# Mutating a minibinder against TsaE

The target was the tRNA threonylcarbamoyladenosine biosynthesis protein TsaE.

Target sequence: MNYKIKTDSEEQTRAIARKIGERLVARDVILLEGDLGAGKTTFTKGLAEGLEIPQMVKSPTFTIVREYTKGRLPLYHMDVYRLEDADDDLGLEEYFQGSGVSVVEWAHFIAADLPKEYIRVTLKHVAEHVREMEVEPVGERYETLCSEVFGK

Starting binder sequence: MSEEERERRIRELEIAEKGLEEALFLFRKQYVAQKKEMKKKGASKEAYEEFKKINRRRFRRLVRLLSAVEAELDELQ

This is the structural model for those sequences.
Amino acid sequence: MNYKIKTDSEEQTRAIARKIGERLVARDVILLEGDLGAGKTTFTKGLAEGLEIPQMVKSPTFTIVREYTKGRLPLYHMDVYRLEDADDDLGLEEYFQGSGVSVVEWAHFIAADLPKEYIRVTLKHVAEHVREMEVEPVGERYETLCSEVFGK
Amino acid sequence: MSEEERERRIRELEIAEKGLEEALFLFRKQYVAQKKEMKKKGASKEAYEEFKKINRRRFRRLVRLLSAVEAELDELQ
Repeated sequence: MNYKIKTDSEEQTRAIARKIGERLVARDVILLEGDLGAGKTTFTKGLAEGLEIPQMVKSPTFTIVREYTKGRLPLYHMDVYRLEDADDDLGLEEYFQGSGVSVVEWAHFIAADLPKEYIRVTLKHVAEHVREMEVEPVGERYETLCSEVFGK
Repeated sequence: MSEEERERRIRELEIAEKGLEEALFLFRKQYVAQKKEMKKKGASKEAYEEFKKINRRRFRRLVRLLSAVEAELDELQ
């Protein structure tokens, strides 16, 4: 079951992401989609809050991965756009099998190496302070997690 | 630690952070170029697997160093 949520502020987007982050466990994977200005950074900050990460969240666009290890679980924030391959030659799948949570931007570039189960989050810019978030749980664990967050 | 010492350390960590970000940027460009060159020349599977192993190790080290620098920087700010 997919969930569509309208948010009227960055705080609302962050609050939803925080509720998801509070329920994450090791090896959970989130695919994060959206154009510039759609709220991806805001959403990731909310996830980090739910993981109790005190660190400033920064874009991994040029570093491919950023690791945040000071919360209740590590957060591996990835942007694979600039790898230009359909293959995971750098072994990014090791993060999926590790001890933390992975957030992957531009995940279709490594589609063959993604785990079969994940949460797909799509953010769309609607208006100056309005965003739309679509949350697609893929797999029984994530269906349960999303039912707890969204009340279904 | 005095306020002046704290500010000096923050500046030093910011320089290190920028240097590591640039190192990762350069690493990616060199990695992509080297991979293309190996495929063009028909490198053996053994050579290609060794290339991947070395670069995975280098990548992880740079990412972890950057993470450690940023964690200390965030603690001081």

All structures and binding effects described here were computed, not measured.

## Step 1: Leu24Phe

In the starting design, the initial reference, Leu24 on helix 1 rested against target Thr63. The predicted annotation for Leu24Phe was affinity-neutral, and the mutation was not kept. The ring also reached target Phe62, but binder Phe25 lost its contact there, so gains and losses may have cancelled.

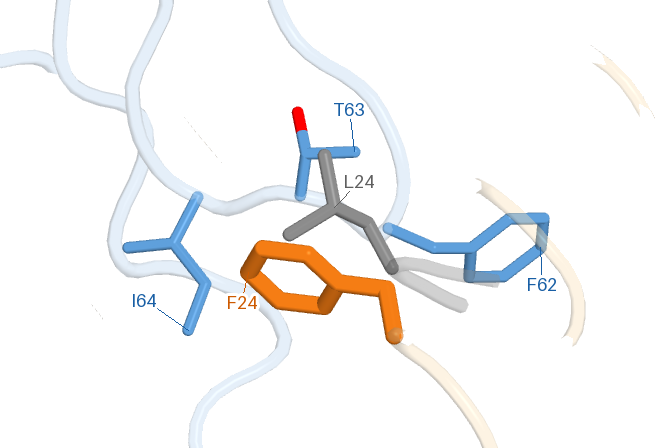
Leu24Phe beside target Phe62, Thr63 and Ile64, with the old side chain gray, the new one orange and target residues blue. Dashes in these pictures mark polar contacts in a single prediction; the discussion ignores those that don't recur across predictions.

## Step 2: Leu24Phe, Arg28Lys, Asp74Glu

Binder Leu24 touched target Thr63, Arg28 lay against target Ile64 and the like-charged Arg82, and Asp74 on helix 2 met target Gln55 and the Met56 backbone. The mutant complex was predicted to be about as tight as the reference, which stayed. Phe24 again reached target Phe62, which Lys28 only grazed, and Glu74 preserved the backbone hydrogen bond. Either acid seemed acceptable at position 74.

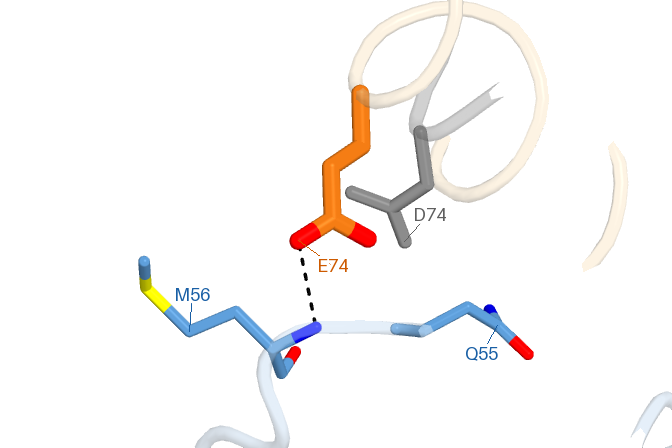
Asp74Glu beside target Gln55 and Met56.

## Step 3: Phe59Gly

Phe59, on helix 2, sat against target Ile64, Val65, Leu90 and Leu92. With Phe59Gly, the binder's modelled hold loosened greatly, and the mutation was dropped. Glycine made no lasting contact, probably leaving this hydrophobic patch uncovered, and may also have destabilized the helix.

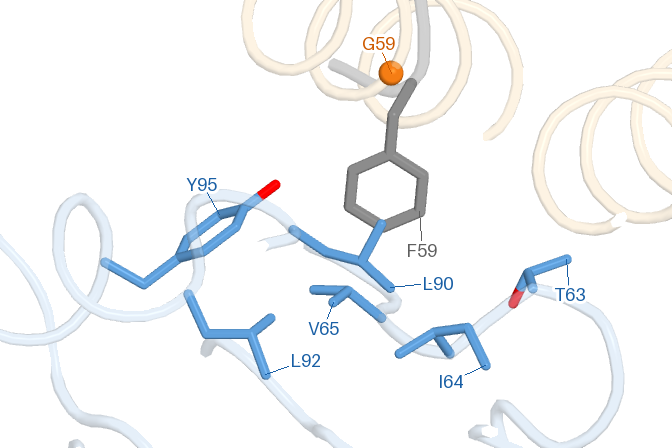
Phe59Gly with target Ile64, Val65, Leu90 and Leu92.

## Step 4: Phe25Leu, Leu66Lys, Glu70Val

Binder Phe25 touched target Phe62, Leu66 touched target Thr63, and Glu70 formed salt bridges with target Lys58 and Arg66. Introducing these mutations sharply decreased predicted affinity, so the reference stood. Leu25 hardly reached its partner, Lys66 hydrogen-bonded to target Thr63, and Val70 merely leaned on target Arg66. Removing an acid and adding a base near positive target residues plausibly hurt, though no mutation was isolated.

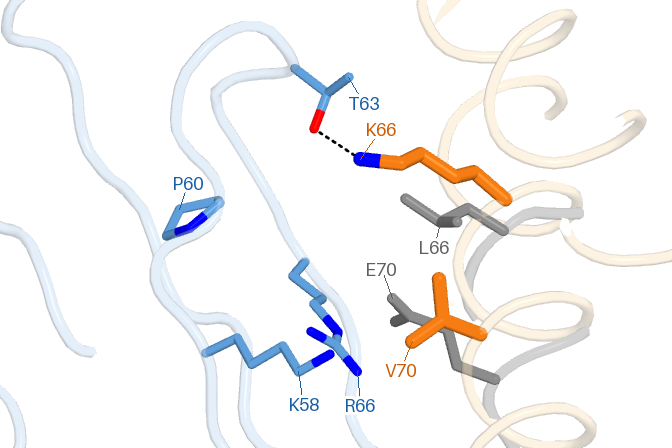
Leu66Lys and Glu70Val near target Lys58, Thr63 and Arg66.

## Step 5: Leu24Gln

Binder Leu24 offered only nonpolar contact with target Thr63. Once Leu24Gln was introduced, the computed interaction strengthened, and this design became the reference. Gln24 hydrogen-bonded to the backbone of target Ile64 and Val65. Its amide likely satisfied polar groups that neither leucine nor phenylalanine could.

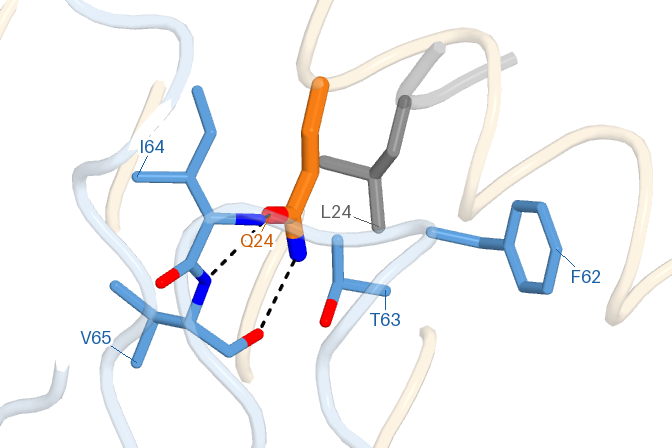
Leu24Gln beside target Phe62, Thr63, Ile64 and Val65.

## Step 6: Val32Thr, Arg60Lys, Glu70Tyr, Ala71Val

Binder Arg60 paired with target Glu94 and lay against Tyr95, while Glu70 paired with target Arg66. Val32 skimmed target Asp88, and Ala71 skimmed target Gln55 and Lys70. There was reason to expect much weaker binding from this set, which was discarded.

Lys60 kept the salt bridge but lost the packing, and Tyr70 replaced its charge pair with a hydrogen bond and packing. Thr32 stayed marginal, and Val71 met target Lys70. The changes at positions 60 and 70 were both plausible causes.

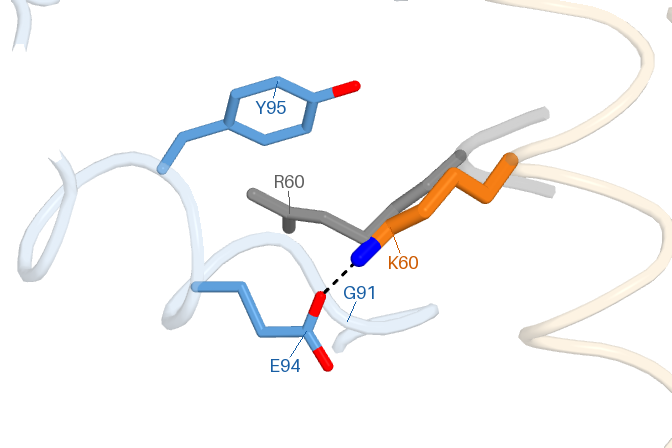
Arg60Lys near target Gly91, Glu94 and Tyr95.

## Step 7: Phe59Trp

In the reference, Phe59 covered target Ile64, Val65 and Leu90. The predicted annotation for Phe59Trp was strongly affinity-reducing, and phenylalanine stayed. Trp59 lost target Val65, and binder Gln24 lost its hydrogen bonds to the target backbone. The larger ring apparently fitted poorly and disturbed the neighbouring polar contacts.

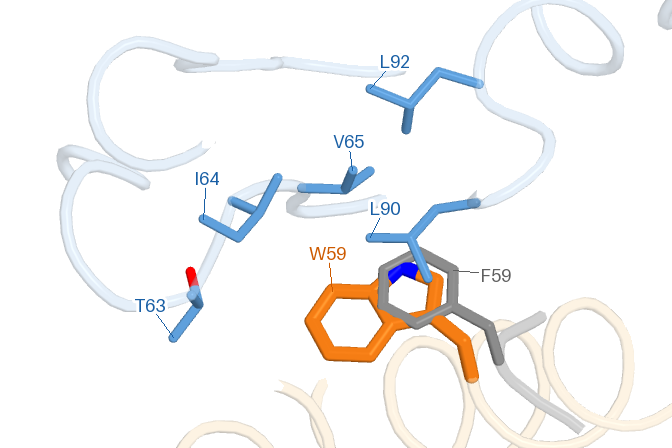
Phe59Trp with target Ile64, Val65, Leu90 and Leu92.

## Step 8: Lys35Tyr

Lys35, on helix 1, hydrogen-bonded to the backbone of target Asp87. The complex bearing Lys35Tyr was predicted to be much like the reference in strength, and the mutation was not adopted. Tyr35 lay against target Asp87 while nearby contacts reshuffled, suggesting that this acidic loop accepted several arrangements.

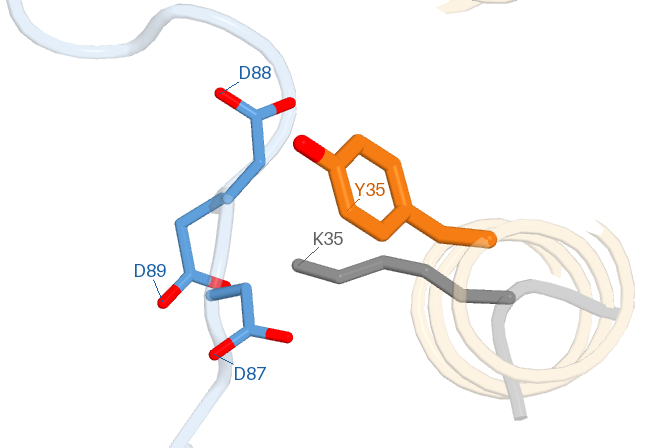
Lys35Tyr beside target Asp87, Asp88 and Asp89.

## Step 9: Arg28His, Tyr31Asn, Glu70Asp

Binder Arg28 paired with target Asp88 and touched Ile64, Leu83 and Leu90. Tyr31 contacted target Asp89 and Leu90, and Glu70 paired with target Arg66. With these mutations, the binder's modelled hold tightened, giving a new reference.

His28 hydrogen-bonded to target Asp88 and still touched Leu83, whereas Asn31 only brushed the loop. Asp70 bridged both target Lys58 and Arg66. The shorter acid may have suited that basic pair, but the gain could not be assigned to one mutation.

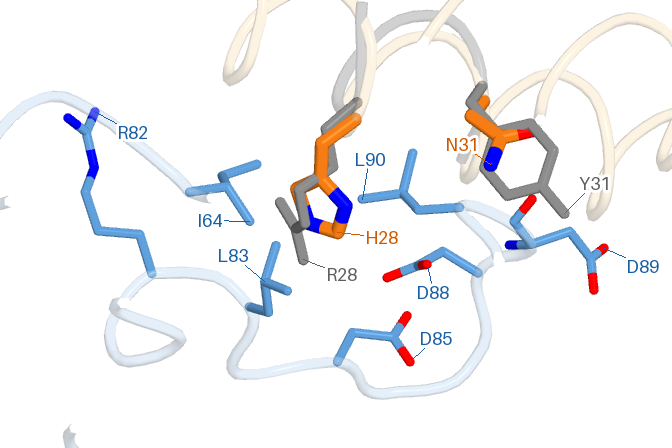
Arg28His and Tyr31Asn near target Leu83, Asp88, Asp89 and Leu90.

## Step 10: Arg56Gly, Leu66Met, Ser67Tyr, Asp70Gln

On helix 2, Arg56 paired with target Glu93 and Glu94, Leu66 touched target Arg66, Ser67 hydrogen-bonded to the target Glu67 backbone, and Asp70 bridged target Lys58 and Arg66. Introducing the set greatly decreased computed affinity, and it was dropped.

Gly56 and Met66 made only faint contacts, Tyr67 shifted to target Thr69, and Gln70 had just a hydrogen bond to target Arg66. Lost charge pairs and a glycine within the helix could both have contributed.

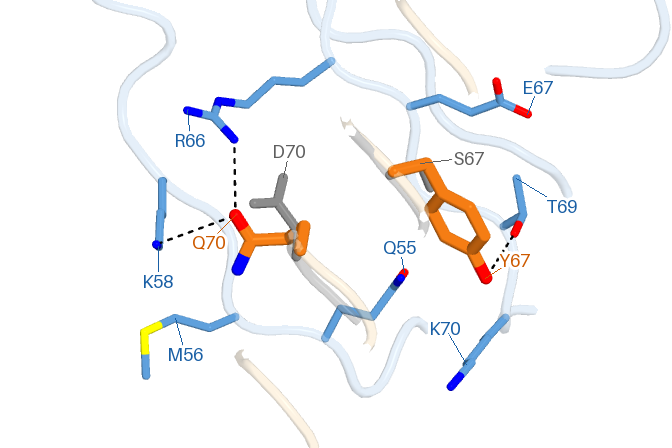
Ser67Tyr and Asp70Gln near target Lys58, Arg66, Glu67 and Thr69.

## Step 11: Lys52Arg, Arg64Tyr, Ser67Ala, Asp70His

Binder Lys52 touched target Asp89. Arg64 grazed target Glu67, whose backbone bonded to binder Ser67, and Asp70 held the target's basic pair. Once these mutations were introduced, the predicted interaction weakened, and the reference remained.

Arg52 gained a salt bridge to target Asp89, Tyr64 stayed peripheral, and Ala67 lost the hydrogen bond. His70 contacted target Met56, Lys58 and Tyr68 without salt bridges. The losses at positions 67 and 70 probably outweighed the gains.

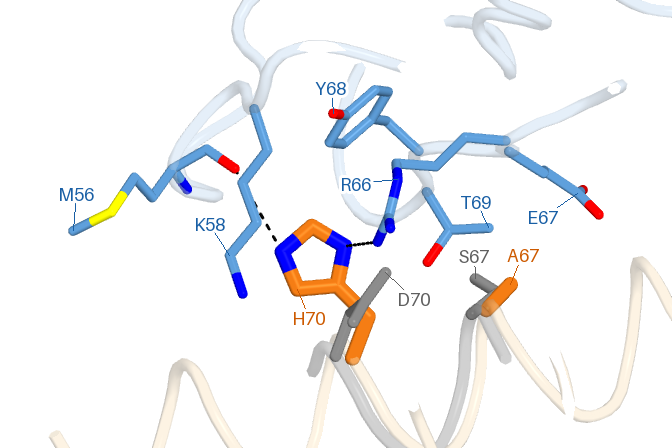
Asp70His and Ser67Ala near target Met56, Lys58, Arg66, Glu67 and Tyr68.

## Step 12: Phe25Leu, Arg56His, Phe59Arg, Leu66Tyr

Binder Phe25 touched target Arg82, Arg56 met target Gly91, Glu93 and Glu94, Phe59 covered the hydrophobic patch, and Leu66 touched target Arg66. Binding was expected to be far weaker with these mutations, and none was kept.

Leu25 retained its partner, His56 bonded to the target Gly91 backbone, and Tyr66 bonded to target Thr63 and Arg66. Arg59 held on to target Leu90 but left Ile64 and Val65. Placing a charge at that nonpolar patch was a likely cost.

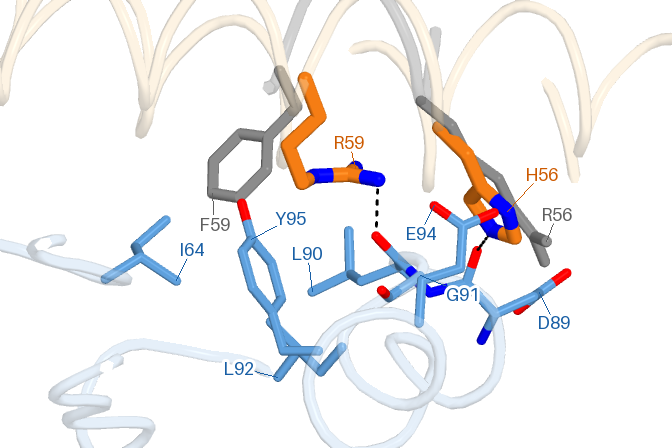
Arg56His and Phe59Arg near target Ile64, Leu90, Gly91 and Glu94.

## Step 13: Arg56Ala

Binder Arg56 rested on target Gly91 and formed salt bridges with Glu93 and Glu94. The computed annotation for Arg56Ala was affinity-neutral, leaving the reference in place. Ala56 scarcely reached the target, so those bridges seemed dispensable, perhaps because water competed for the charges.

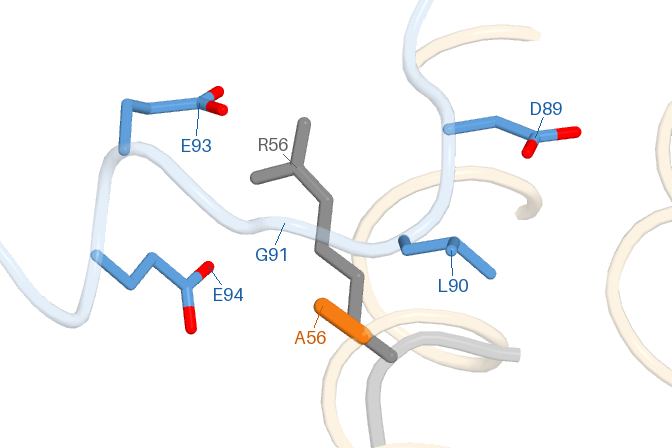
Arg56Ala near target Gly91, Glu93 and Glu94.

## Step 14: Glu21Met

Glu21, on helix 1, touched target Phe62 and Thr63 and paired with Arg66. The complex bearing Glu21Met was modelled as about equally tight, and the reference stayed. Met21 kept the packing without the salt bridge, suggesting that charge was not essential here.

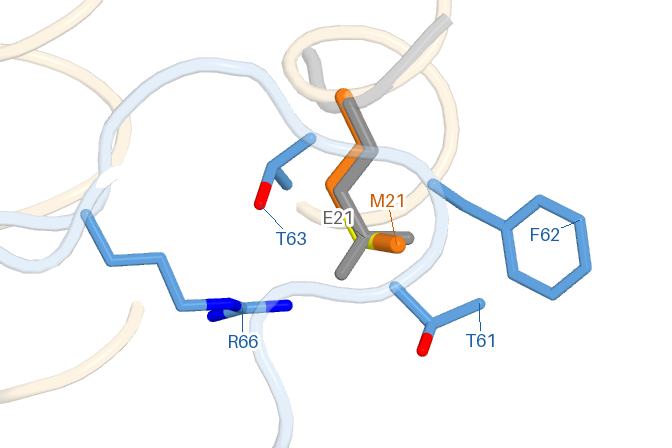
Glu21Met beside target Phe62, Thr63 and Arg66.

## Step 15: Gln24Val, Phe59Met, Asp74Asn

Binder Gln24 bonded to the backbone of target Ile64 and Val65, Phe59 covered those residues and Leu90, and Asp74 met target Gln55 and Met56. With these mutations, the predicted hold loosened markedly, and they were discarded.

Val24 had no stable contact, Met59 retained only target Leu90, and Asn74 touched target Pro54 and Gln55 without the backbone bond. Releasing target Ile64 and Val65 at both positions 24 and 59 probably explained much of the loss.

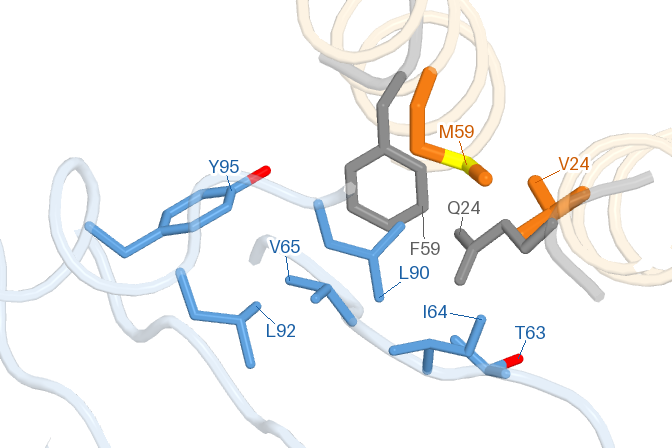
Phe59Met and Gln24Val near target Ile64, Val65 and Leu90.

## Step 16: Gln24Asp, Val32Ala, Arg56Gln, Phe59His

Binder Gln24 and Phe59 converged on target Ile64 and Val65, Val32 touched target Asp88, and Arg56 met target Gly91, Glu93 and Glu94. Introducing this set decreased predicted affinity steeply, so the reference was retained.

Asp24 bonded only to the target Ile64 backbone, His59 and Ala32 made glancing contacts, and Gln56 kept target Gly91. Aspartate may have been too short and histidine too polar, although neither was tested alone.

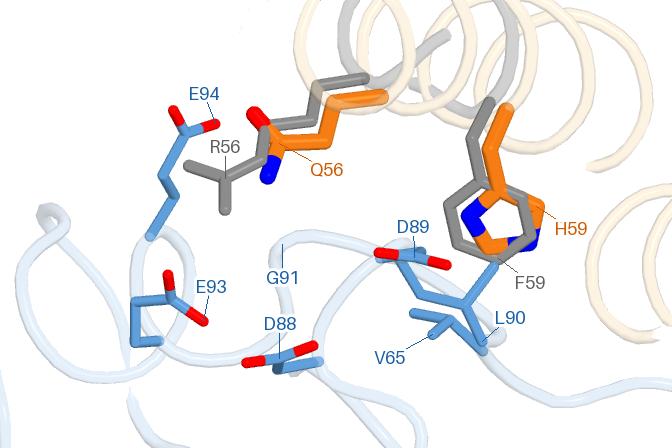
Arg56Gln and Phe59His near target Val65, Leu90, Gly91 and Glu94.

## Step 17: Glu21Met, Phe25Val, Glu49Arg, Arg56Ala

Binder Glu21 contacted target Phe62, Thr63 and Arg66, Phe25 touched target Arg82, and Arg56 paired with target Glu93 and Glu94. Glu49 had no consistent partner. Once these mutations were introduced, the modelled interaction strengthened, and all were carried forward.

Met21 lay against target Phe62, Thr63 and Arg66, and its backbone hydrogen-bonded to Thr63. Val25 touched target Thr63 and Arg82, and binder Gln24 gained a bond to that threonine. Arg49 remained off the interface and Ala56 at its fringe. Since Glu21Met and Arg56Ala had each been neutral alone, the gain presumably needed the other mutations or the combination, perhaps through a closer fit around target Thr63.

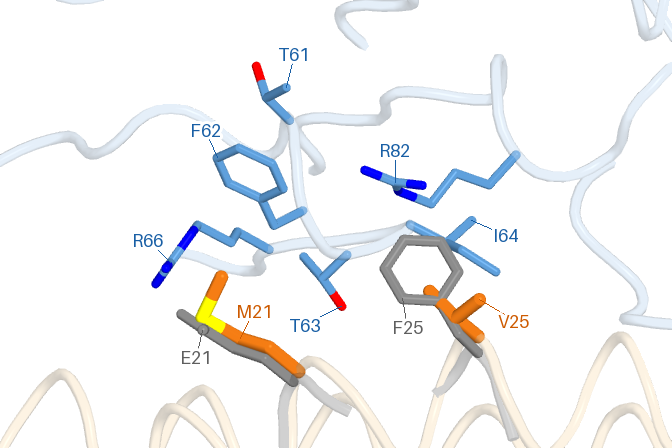
Glu21Met and Phe25Val near target Phe62, Thr63, Arg66 and Arg82.

## The resulting design

The step 17 design was the best overall, with far better predicted binding than the start and a confidently modelled interface. It carried Glu21Met, Leu24Gln, Phe25Val, Arg28His, Tyr31Asn, Glu49Arg, Arg56Ala and Glu70Asp.

Final sequence: MSEEERERRIRELEIAEKGLMEAQVLFHKQNVAQKKEMKKKGASKEAYREFKKINARRFRRLVRLLSAVDAELDELQ

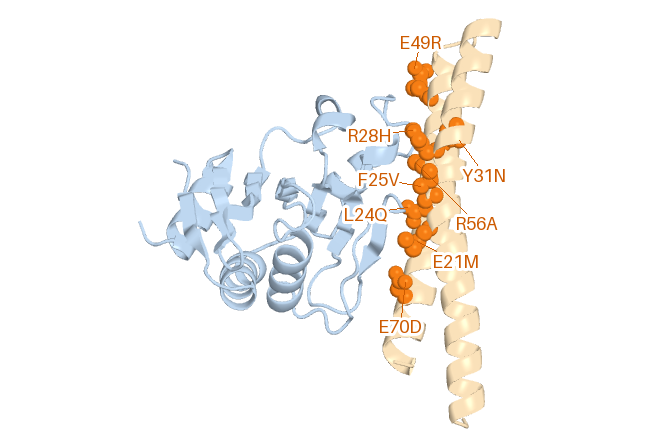
The final complex, with the target pale blue, the binder pale orange and side chains that differ from the start as orange spheres.

## What the predictions favored

The clearest preferences were phenylalanine at binder position 59, covering target Ile64, Val65, Leu90 and Leu92, and glutamine at 24, bonding to the adjacent target backbone. The predictions also favored an acid at 70, facing target Lys58 and Arg66. Every design lacking it fared worse, though always alongside other mutations.

Support was less direct for nonpolar side chains at 21 and 25 around target Thr63, histidine at 28 against target Leu83 and Leu90, arginine at 60 by target Glu94 and Tyr95, and serine at 67 by the target Glu67 backbone. Positions 35 and 56 tolerated losing their charge.

The changes to avoid were shrinking, enlarging or adding polarity to the ring at 59, giving up the hydrogen bonds at 24, and neutralizing position 70.